User: The site on the twitching motility protein PilT from Rickettsiales is mostly helical, with aromatic and aliphatic side chains lying among charged and polar ones. How should a minibinder divide its surface between covering the oily groups and pairing with the polar ones?

The target, possibly a single domain of the protein, is: MKAVFDTNILIDYLSGNLLTYKELKLYKNPQISIITKMEILVGASKDNQEMIREFLDNFTIINLNEEIAEVTVGIRKEHKIKLPDAIIWATAKYSNSLLITRNTKDFPAQAPDIKIPYNI

The starting binder, 76 residues long, is: MVRAPREELLSIRRQLRELIEEAKEILDPWQYMMLRFILQKIENALNGGEWIDIPENELIAAREVVEFFKEELKKF

Predicted starting complex, target first:
């Protein structure tokens, strides 16, 4: 079973939430979109930049490509979600993976490929 | 932000340093890295003041992480 982790799960981990490592350890090769990497790095301070990059190195980073872009377009046509979230979900679909997220507001929680691992 | 006694943060820092040393070859990489990241947050917050300003969620997380991993390491 493969998973793409949404940005909010990574933020939870970096905040010391003990529930996150239990989810992360379920996957041998956890994945993130390049969008998630960018979002995490934008939020990084200069004091923790090096350690955050070390943390991100534990994920397989999936770059945006033409196939993901086409899937993104399809998601945007079907759902009213913001483009970055659509790219992240498209990345999971492209990678034949679950999307692991806490964002029940923007993602349809009933979708079969979305997993909500815990509530905060 | 909350104000915490410097003594508490110093105690947390000491406990995290001890946990990190003990845990290096025992805990899985995600757990070990979390300890290191929380220690960095505590070290970044510390200064010479008697009372330390720190985000409340970071202080709560540090307390919980210390207590949790002290128990986890007893299993080994």
């Amino acid at each position: 079973m493969k998973a793409v982790f949404d940005t909010n799960i990574l933020i939870d981990y970096l905040s010391g939430n003990l529930l996150t490592y239990k989810e992360l350890k379920l996957y041998k090769n956890p994945q993130i979109s390049i969008i998630t990497k960018m979002e995490i790095l934008v939020g990084a301070s200069k004091d923790n930049q090096e350690m955050i990059r070390e943390f991100l190195d534990n994920f397989t980073i999936i770059n945006l490509n033409e196939e993901i872009a086409e899937v993104t377009v399809g998601i945007r046509k079907e759902h009213k979600i913001k483009l970055p979230d659509a790219i992240i979900w498209a990345t999971a679909k492209y990678s034949n993976s679950l999307l692991i997220t806490r964002n029940t507001k923007d993602f349809p929680a009933q979708a079969p490929d979305i997993k909500i691992p815990y509530n905060i | 932000m909350v104000r915490a006694p410097r003594e508490e943060l110093l105690s947390i820092r000491r406990q995290l340093r001890e946990l990190i040393e003990e845990a290096k070859e025992i805990l899985d990489p995600w757990q070990y890295m979390m300890l290191r990241f929380i220690l960095q947050k505590i070290e970044n917050a510390l200064n010479g003041g008697e009372w330390i300003d720190i985000p409340e969620n970071e202080l709560i997380a540090a307390r919980e992480v210390v207590e949790f991993f002290k128990e986890e390491l007893k299993k080994f």

Reply: Covering nonpolar surface releases water but requires matching shapes, while hydrogen bonds and salt bridges must repay the cost of taking water away from their partners. Each candidate tests a change against the template, meaning the best design so far. All structures and binding outcomes here are computational estimates, and none has been measured.

User: What does D28A do, in the loop before the binder's second helix?

Reply: Predicted binding is improved, and this candidate becomes the template. Asp28 forms a salt bridge with target Lys25, whereas alanine makes no lasting contact. Nearby packing shifts: binder Met33, Met34 and Phe68 gain target Met51, Tyr21 and Lys22, respectively, while binder Trp30 loses target Pro30, Phe55 and Phe59. The salt bridge may be worth less than the rearranged fit.

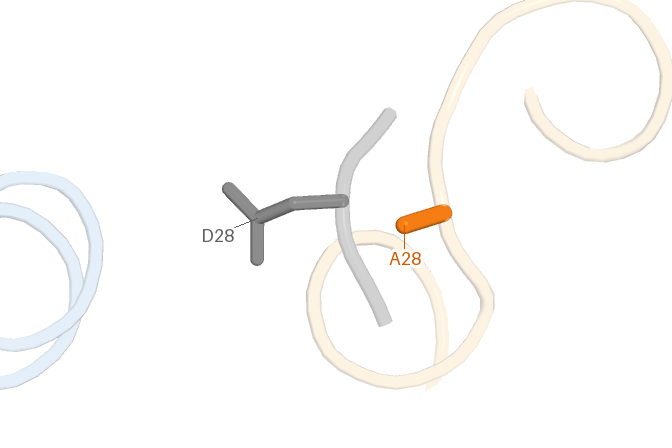
D28A, with the old binder laid onto the new pose and no target residue near enough to draw; close-ups show the old side chain in gray, the new in orange and target residues in blue. These views use one predicted model apiece and draw its polar contacts as dashes; the description keeps to bonds found in a majority of the models.

User: What about M33S in the second helix, together with F69M in the third?

Reply: The modelled interaction gets weaker, so neither edit is kept. Met33 rests against target Met51, Glu54 and Phe55, but the small, polar serine only grazes target Tyr13 and Phe55. Met69 preserves the phenylalanine's contact with target Tyr21, to which binder Gln31 gains a hydrogen bond. Lost packing at position 33 is a plausible cause, though the pair does not isolate it.

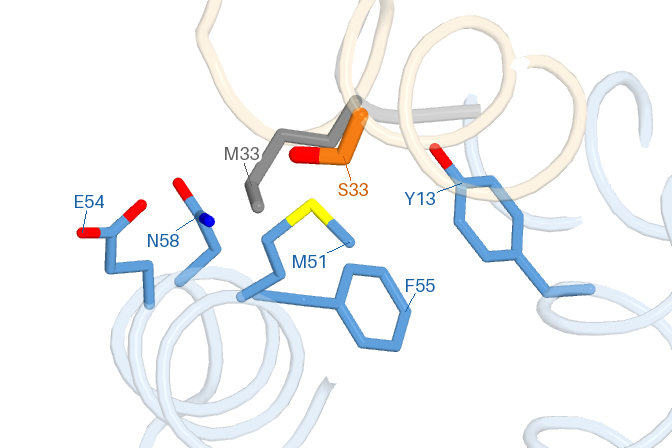
M33S beside target Tyr13, Met51, Glu54, Phe55 and Asn58.

User: And M33V on its own?

Reply: Predicted binding is much weaker, and the template keeps methionine. Valine touches target Tyr13, Met51 and Phe55 but misses Glu54. Among other shifts, binder Met34 loses its backbone hydrogen bond to target Tyr13 and its contact with target Tyr21. Valine is short and branches next to the backbone, which suits helices poorly, so it may unsettle its neighbours despite being nonpolar.

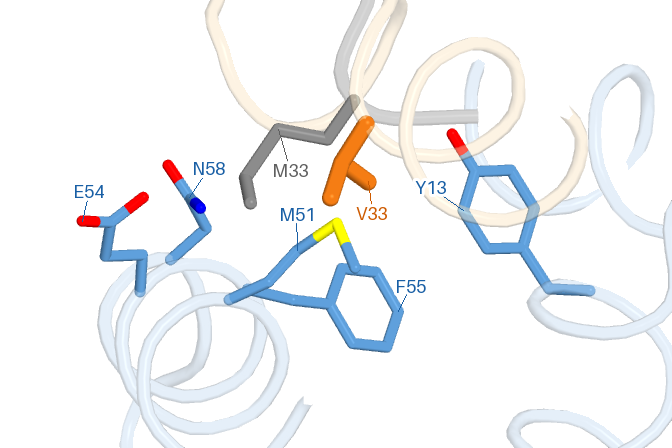
M33V with target Tyr13, Met51, Glu54, Phe55 and Asn58.

User: How does M34R fare, one residue along?

Reply: It is predicted to be severely damaging and is set aside. Met34 lies against target Tyr13, Gly16 and Tyr21 and makes the backbone hydrogen bond to Tyr13. With arginine, the binder cannot be placed reliably, so there are no new contacts to interpret. A likely difficulty is burying a large charged group on a close-fitting, uncharged patch.

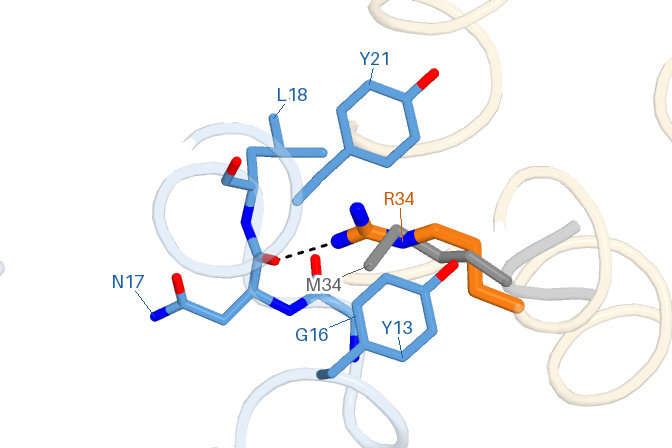
M34R among target Tyr13, Gly16, Asn17, Leu18 and Tyr21.

User: What happens with F37V, a turn further down that helix?

Reply: Predicted binding is reduced, so Phe37 stays. Its ring spans target Tyr13, Leu14, Met51, Ile52 and Phe55, of which valine reaches only Leu14 and Met51. Binder Lys41 gains a hydrogen bond to the backbone of target Leu14, while binder Val65 loses target Leu18. The smaller side chain probably leaves a hydrophobic hollow underfilled.

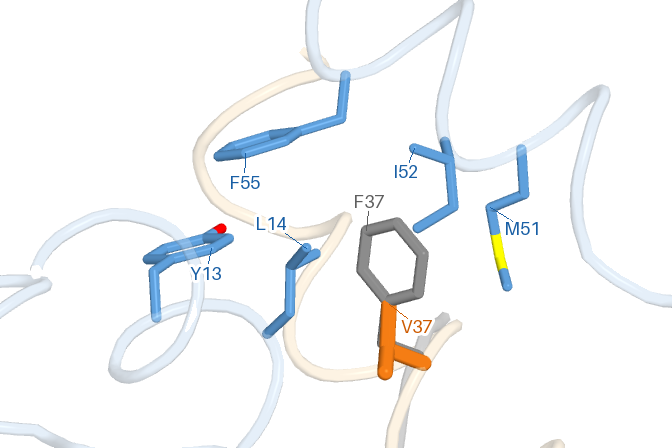
F37V with target Tyr13, Leu14, Met51, Ile52 and Phe55.

User: Suppose the loop edit L27G is combined with M33W.

Reply: The modelled interaction gets stronger, and both edits enter the template. Leu27 only brushes target Tyr21, and glycine has no persistent contact. Trp33 keeps methionine's partners, target Met51, Glu54 and Phe55, and adds Tyr13. Binder Trp30 regains target Pro30, Phe55 and Phe59 while leaving Lys25. Binder Arg36 loses its salt bridge to target Glu54, and binder Phe37 loses target Tyr13. The broad indole ring plausibly covers this patch better, but a more flexible loop could also contribute.

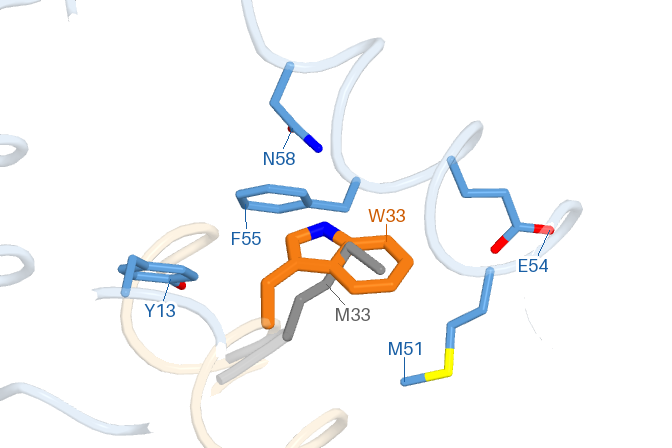
M33W beside target Tyr13, Met51, Glu54, Phe55 and Asn58.

User: What comes of K41A in the second helix with F69N in the third?

Reply: This pair is predicted to weaken binding greatly, and the template stands. Lys41 lightly touches target Leu14 and Ser15, and Phe69 sits against target Leu18 and Tyr21. Neither replacement holds a contact, and binder Trp30 also loses its packing with target Tyr13. Exchanging an aromatic ring for a small polar amide seems the greater cost, although the effects cannot be separated.

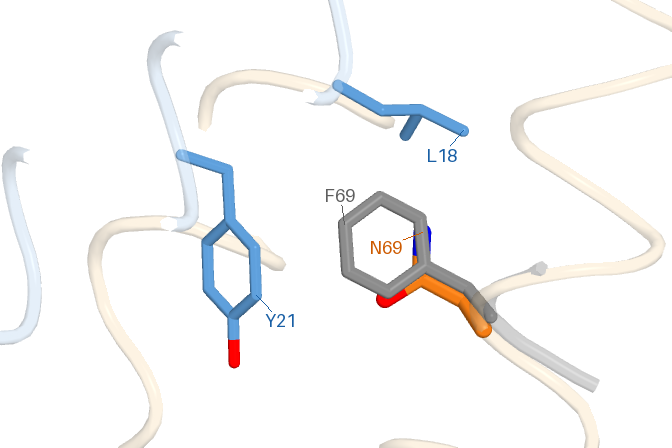
F69N with target Leu18 and Tyr21.

User: How about Q31I, near the start of the second helix?

Reply: It is predicted to be advantageous, and Ile31 is carried forward. Glutamine both touches target Tyr21 and hydrogen-bonds to it, while isoleucine keeps only the packing. The hydrogen bond may bring little net benefit, since glutamine can bond to water too, and a nonpolar side chain is cheaper to bury against the tyrosine ring.

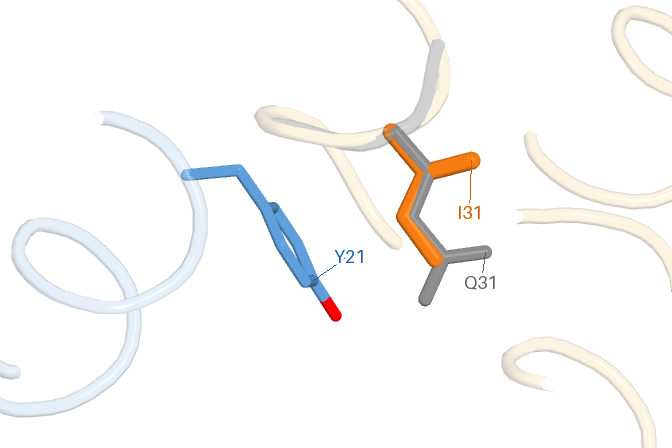
Q31I next to target Tyr21.

User: What does M34V do on this template?

Reply: Predicted binding is weaker, so Met34 remains. Valine retains the backbone hydrogen bond to target Tyr13 and the packing against target Tyr13 and Gly16, and binder Phe37 even gains a contact with that tyrosine. The contacts therefore do not explain the loss. Methionine's flexibility or its greater preference for helices may matter.

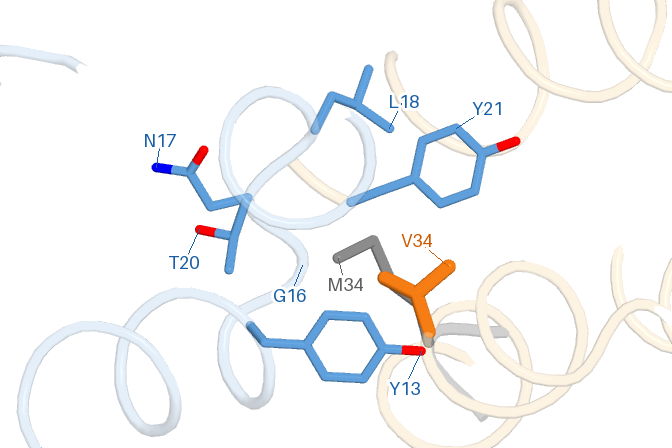
M34V among target Tyr13, Gly16, Asn17, Leu18, Thr20 and Tyr21.

User: In the third helix, what is the effect of E64Q?

Reply: Predicted binding is essentially unchanged, and the template keeps Glu64. Glutamate and glutamine both just skim target Leu18. Removing the charge at nearly constant size makes little difference, which suggests that the interface does not rely on it.

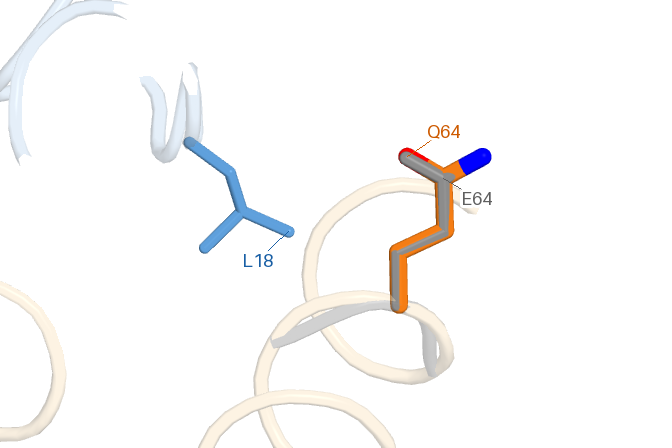
E64Q near target Leu18.

User: And E64D, which keeps the charge on a shorter side chain?

Reply: The modelled interaction stays about the same, so the edit is not adopted. Aspartate has the same glancing contact with target Leu18 as glutamate. With so little surface shared, shortening the side chain probably gives up almost nothing.

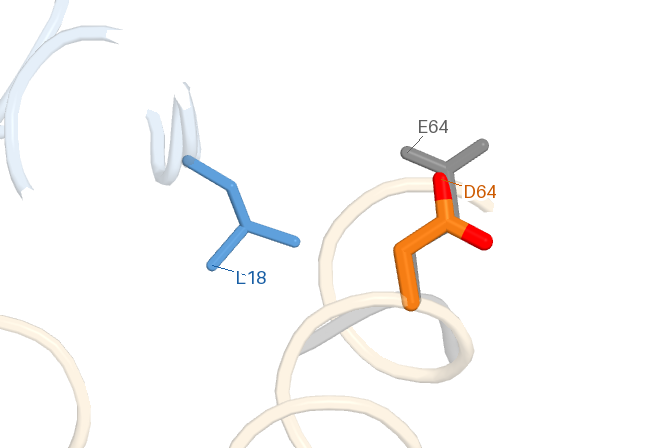
E64D near target Leu18.

User: Back in the second helix, what about R36L?

Reply: It is predicted to be tolerated, with no gain that would change the template. Arg36 leans on target Met51, and leucine does likewise. The arginine has no salt bridge to target Glu54 in this template, so it may mainly supply the hydrocarbon part of its side chain, which leucine can replace.

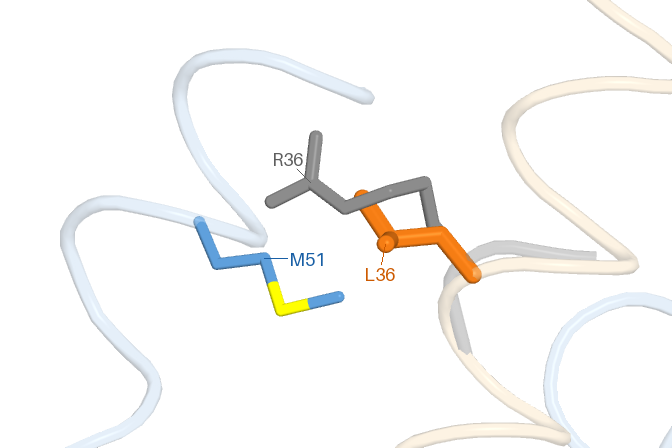
R36L beside target Met51.

User: How does W30F compare, at the start of that helix?

Reply: Predicted binding holds level, and Trp30 stays. Both residues make a backbone hydrogen bond to target Tyr13 and nestle among target Tyr13, Tyr21, Leu24, Pro30, Phe55, Asn58 and Phe59. Binder Met34 also picks up target Asn17. A phenyl ring appears sufficient for this largely aromatic pocket, without tryptophan's extra bulk or ring nitrogen.

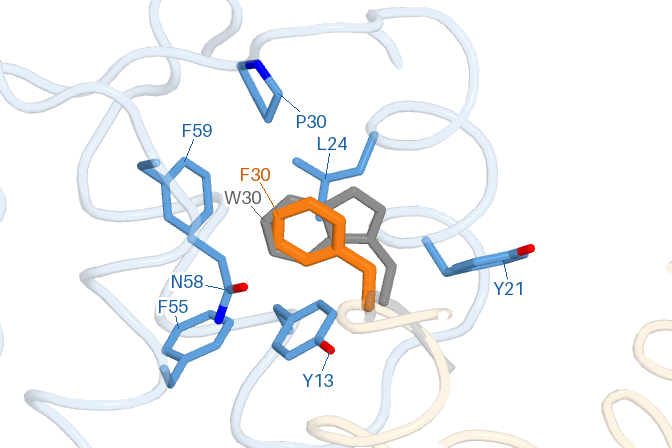
W30F among target Tyr13, Tyr21, Leu24, Pro30, Phe55, Asn58 and Phe59.

User: What follows from I31M?

Reply: There is no appreciable change in predicted binding, so Ile31 is retained. Isoleucine presses against target Tyr21, whereas methionine makes only faint contact with target Tyr13 and Tyr21. Nonpolar character may count for more here than an exact fit.

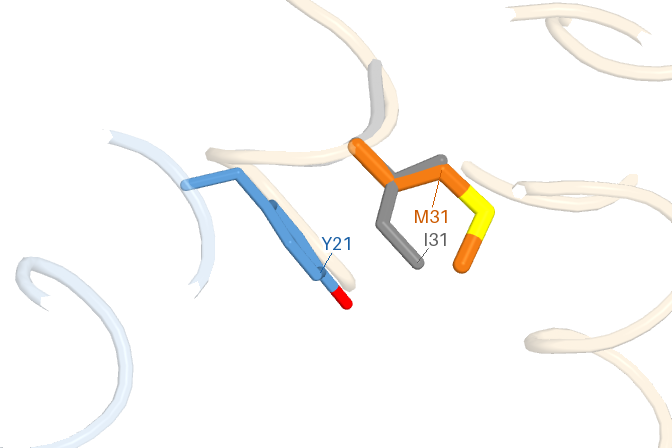
I31M next to target Tyr21.

User: What if W30F and W33F come together?

Reply: The pair is predicted to be neutral, and the template keeps both tryptophans. Phe30 reproduces the pocket contacts of Trp30, and Phe33 covers target Tyr13, Met51, Glu54 and Phe55 as Trp33 does. Binder Pro29 and Met34 gain target Asn58 and Asn17, respectively. Binder Arg36 recovers its salt bridge to target Glu54, while binder Gln40 loses a hydrogen bond to target Asn48. Either aromatic residue seems to serve, though these exchanges could conceal offsetting effects.

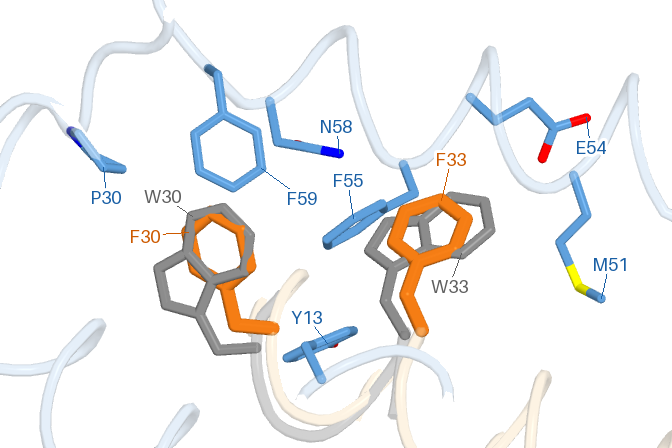
W30F and W33F with target Tyr13, Pro30, Met51, Glu54, Phe55, Asn58 and Phe59.

User: What does E64L do, making that third-helix position nonpolar?

Reply: It leaves the modelled interaction much as it is, and Glu64 stays. Leucine could in principle pair with target Leu18, but like glutamate it hardly reaches it. Together with the glutamine and aspartate candidates, this suggests a position too peripheral for its chemistry to matter much.

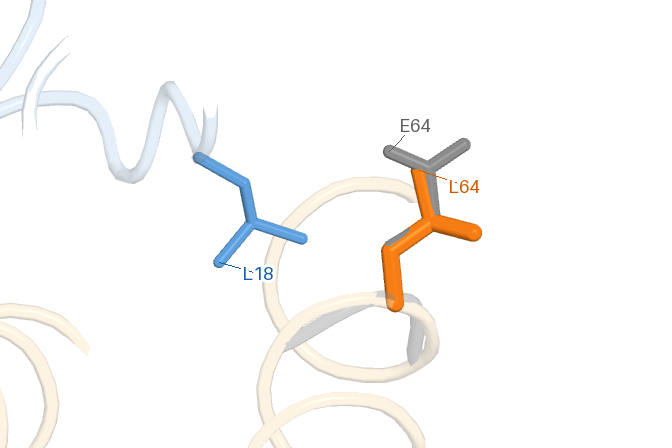
E64L near target Leu18.

User: And I31P in the second helix, with E58D in the third?

Reply: Predicted binding is about the same, and neither edit is taken up. Proline lies against target Tyr21 as isoleucine does, and binder position 58 has no stable target contact with either acid. Proline often disrupts helices, but it can fit in a first turn, where its missing backbone hydrogen matters less. That may let it act as another nonpolar partner for the tyrosine.

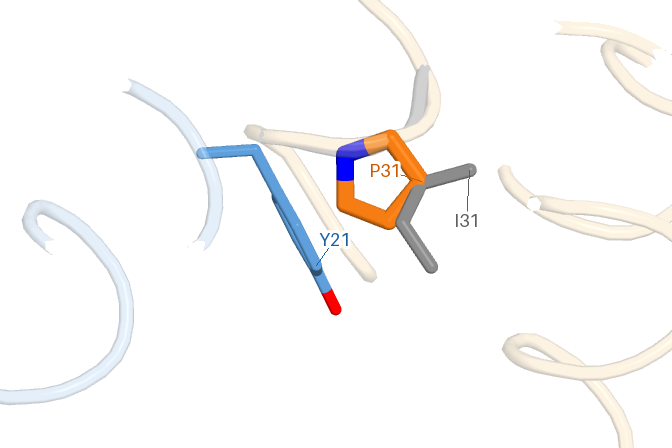
I31P next to target Tyr21.

User: Which design ranks highest overall?

Reply: It is the template carrying L27G, D28A, Q31I and M33W. Its predicted binding is much stronger than that of the start, and its interface is modelled with confidence.

Its sequence is: MVRAPREELLSIRRQLRELIEEAKEIGAPWIYWMLRFILQKIENALNGGEWIDIPENELIAAREVVEFFKEELKKF

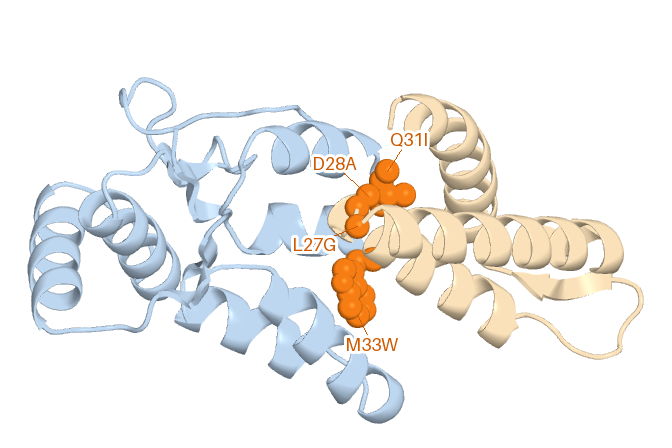
The whole final complex, with the target in pale blue, the binder in pale orange and the side chains that differ from the start as orange spheres.

User: What does this target want from a binder?

Reply: The predictions favor a broad nonpolar face on the binder's second helix. Position 30 suits an aromatic ring in the pocket lined by target Tyr13, Tyr21, Leu24, Phe55 and Phe59, and position 33 suits another across target Tyr13, Met51, Glu54 and Phe55. Tryptophans or phenylalanines serve about equally. Methionine is preferred at 34, against target Tyr13 and Gly16, and phenylalanine at 37, against target Leu14, Met51, Ile52 and Phe55. Position 31 favors a nonpolar neighbour for target Tyr21, with latitude in shape.

On the third helix, binder Val65, Phe68 and Phe69 cover the region around target Leu18, though their separate contributions are not isolated. Polar contacts accompany this packing, from binder Gln40 to target Asn48 and from binder Glu72 to target Tyr21 and Lys25, and their value is untested. Binder position 64 accepts varied chemistry, 36 accepts leucine, and 28 does better with alanine than with a salt-bridging aspartate.

The predictions argue against valine at binder positions 33, 34 or 37 and against arginine at 34. Less certainly, because those edits come in pairs, they also disfavor small polar residues at 33 and 69.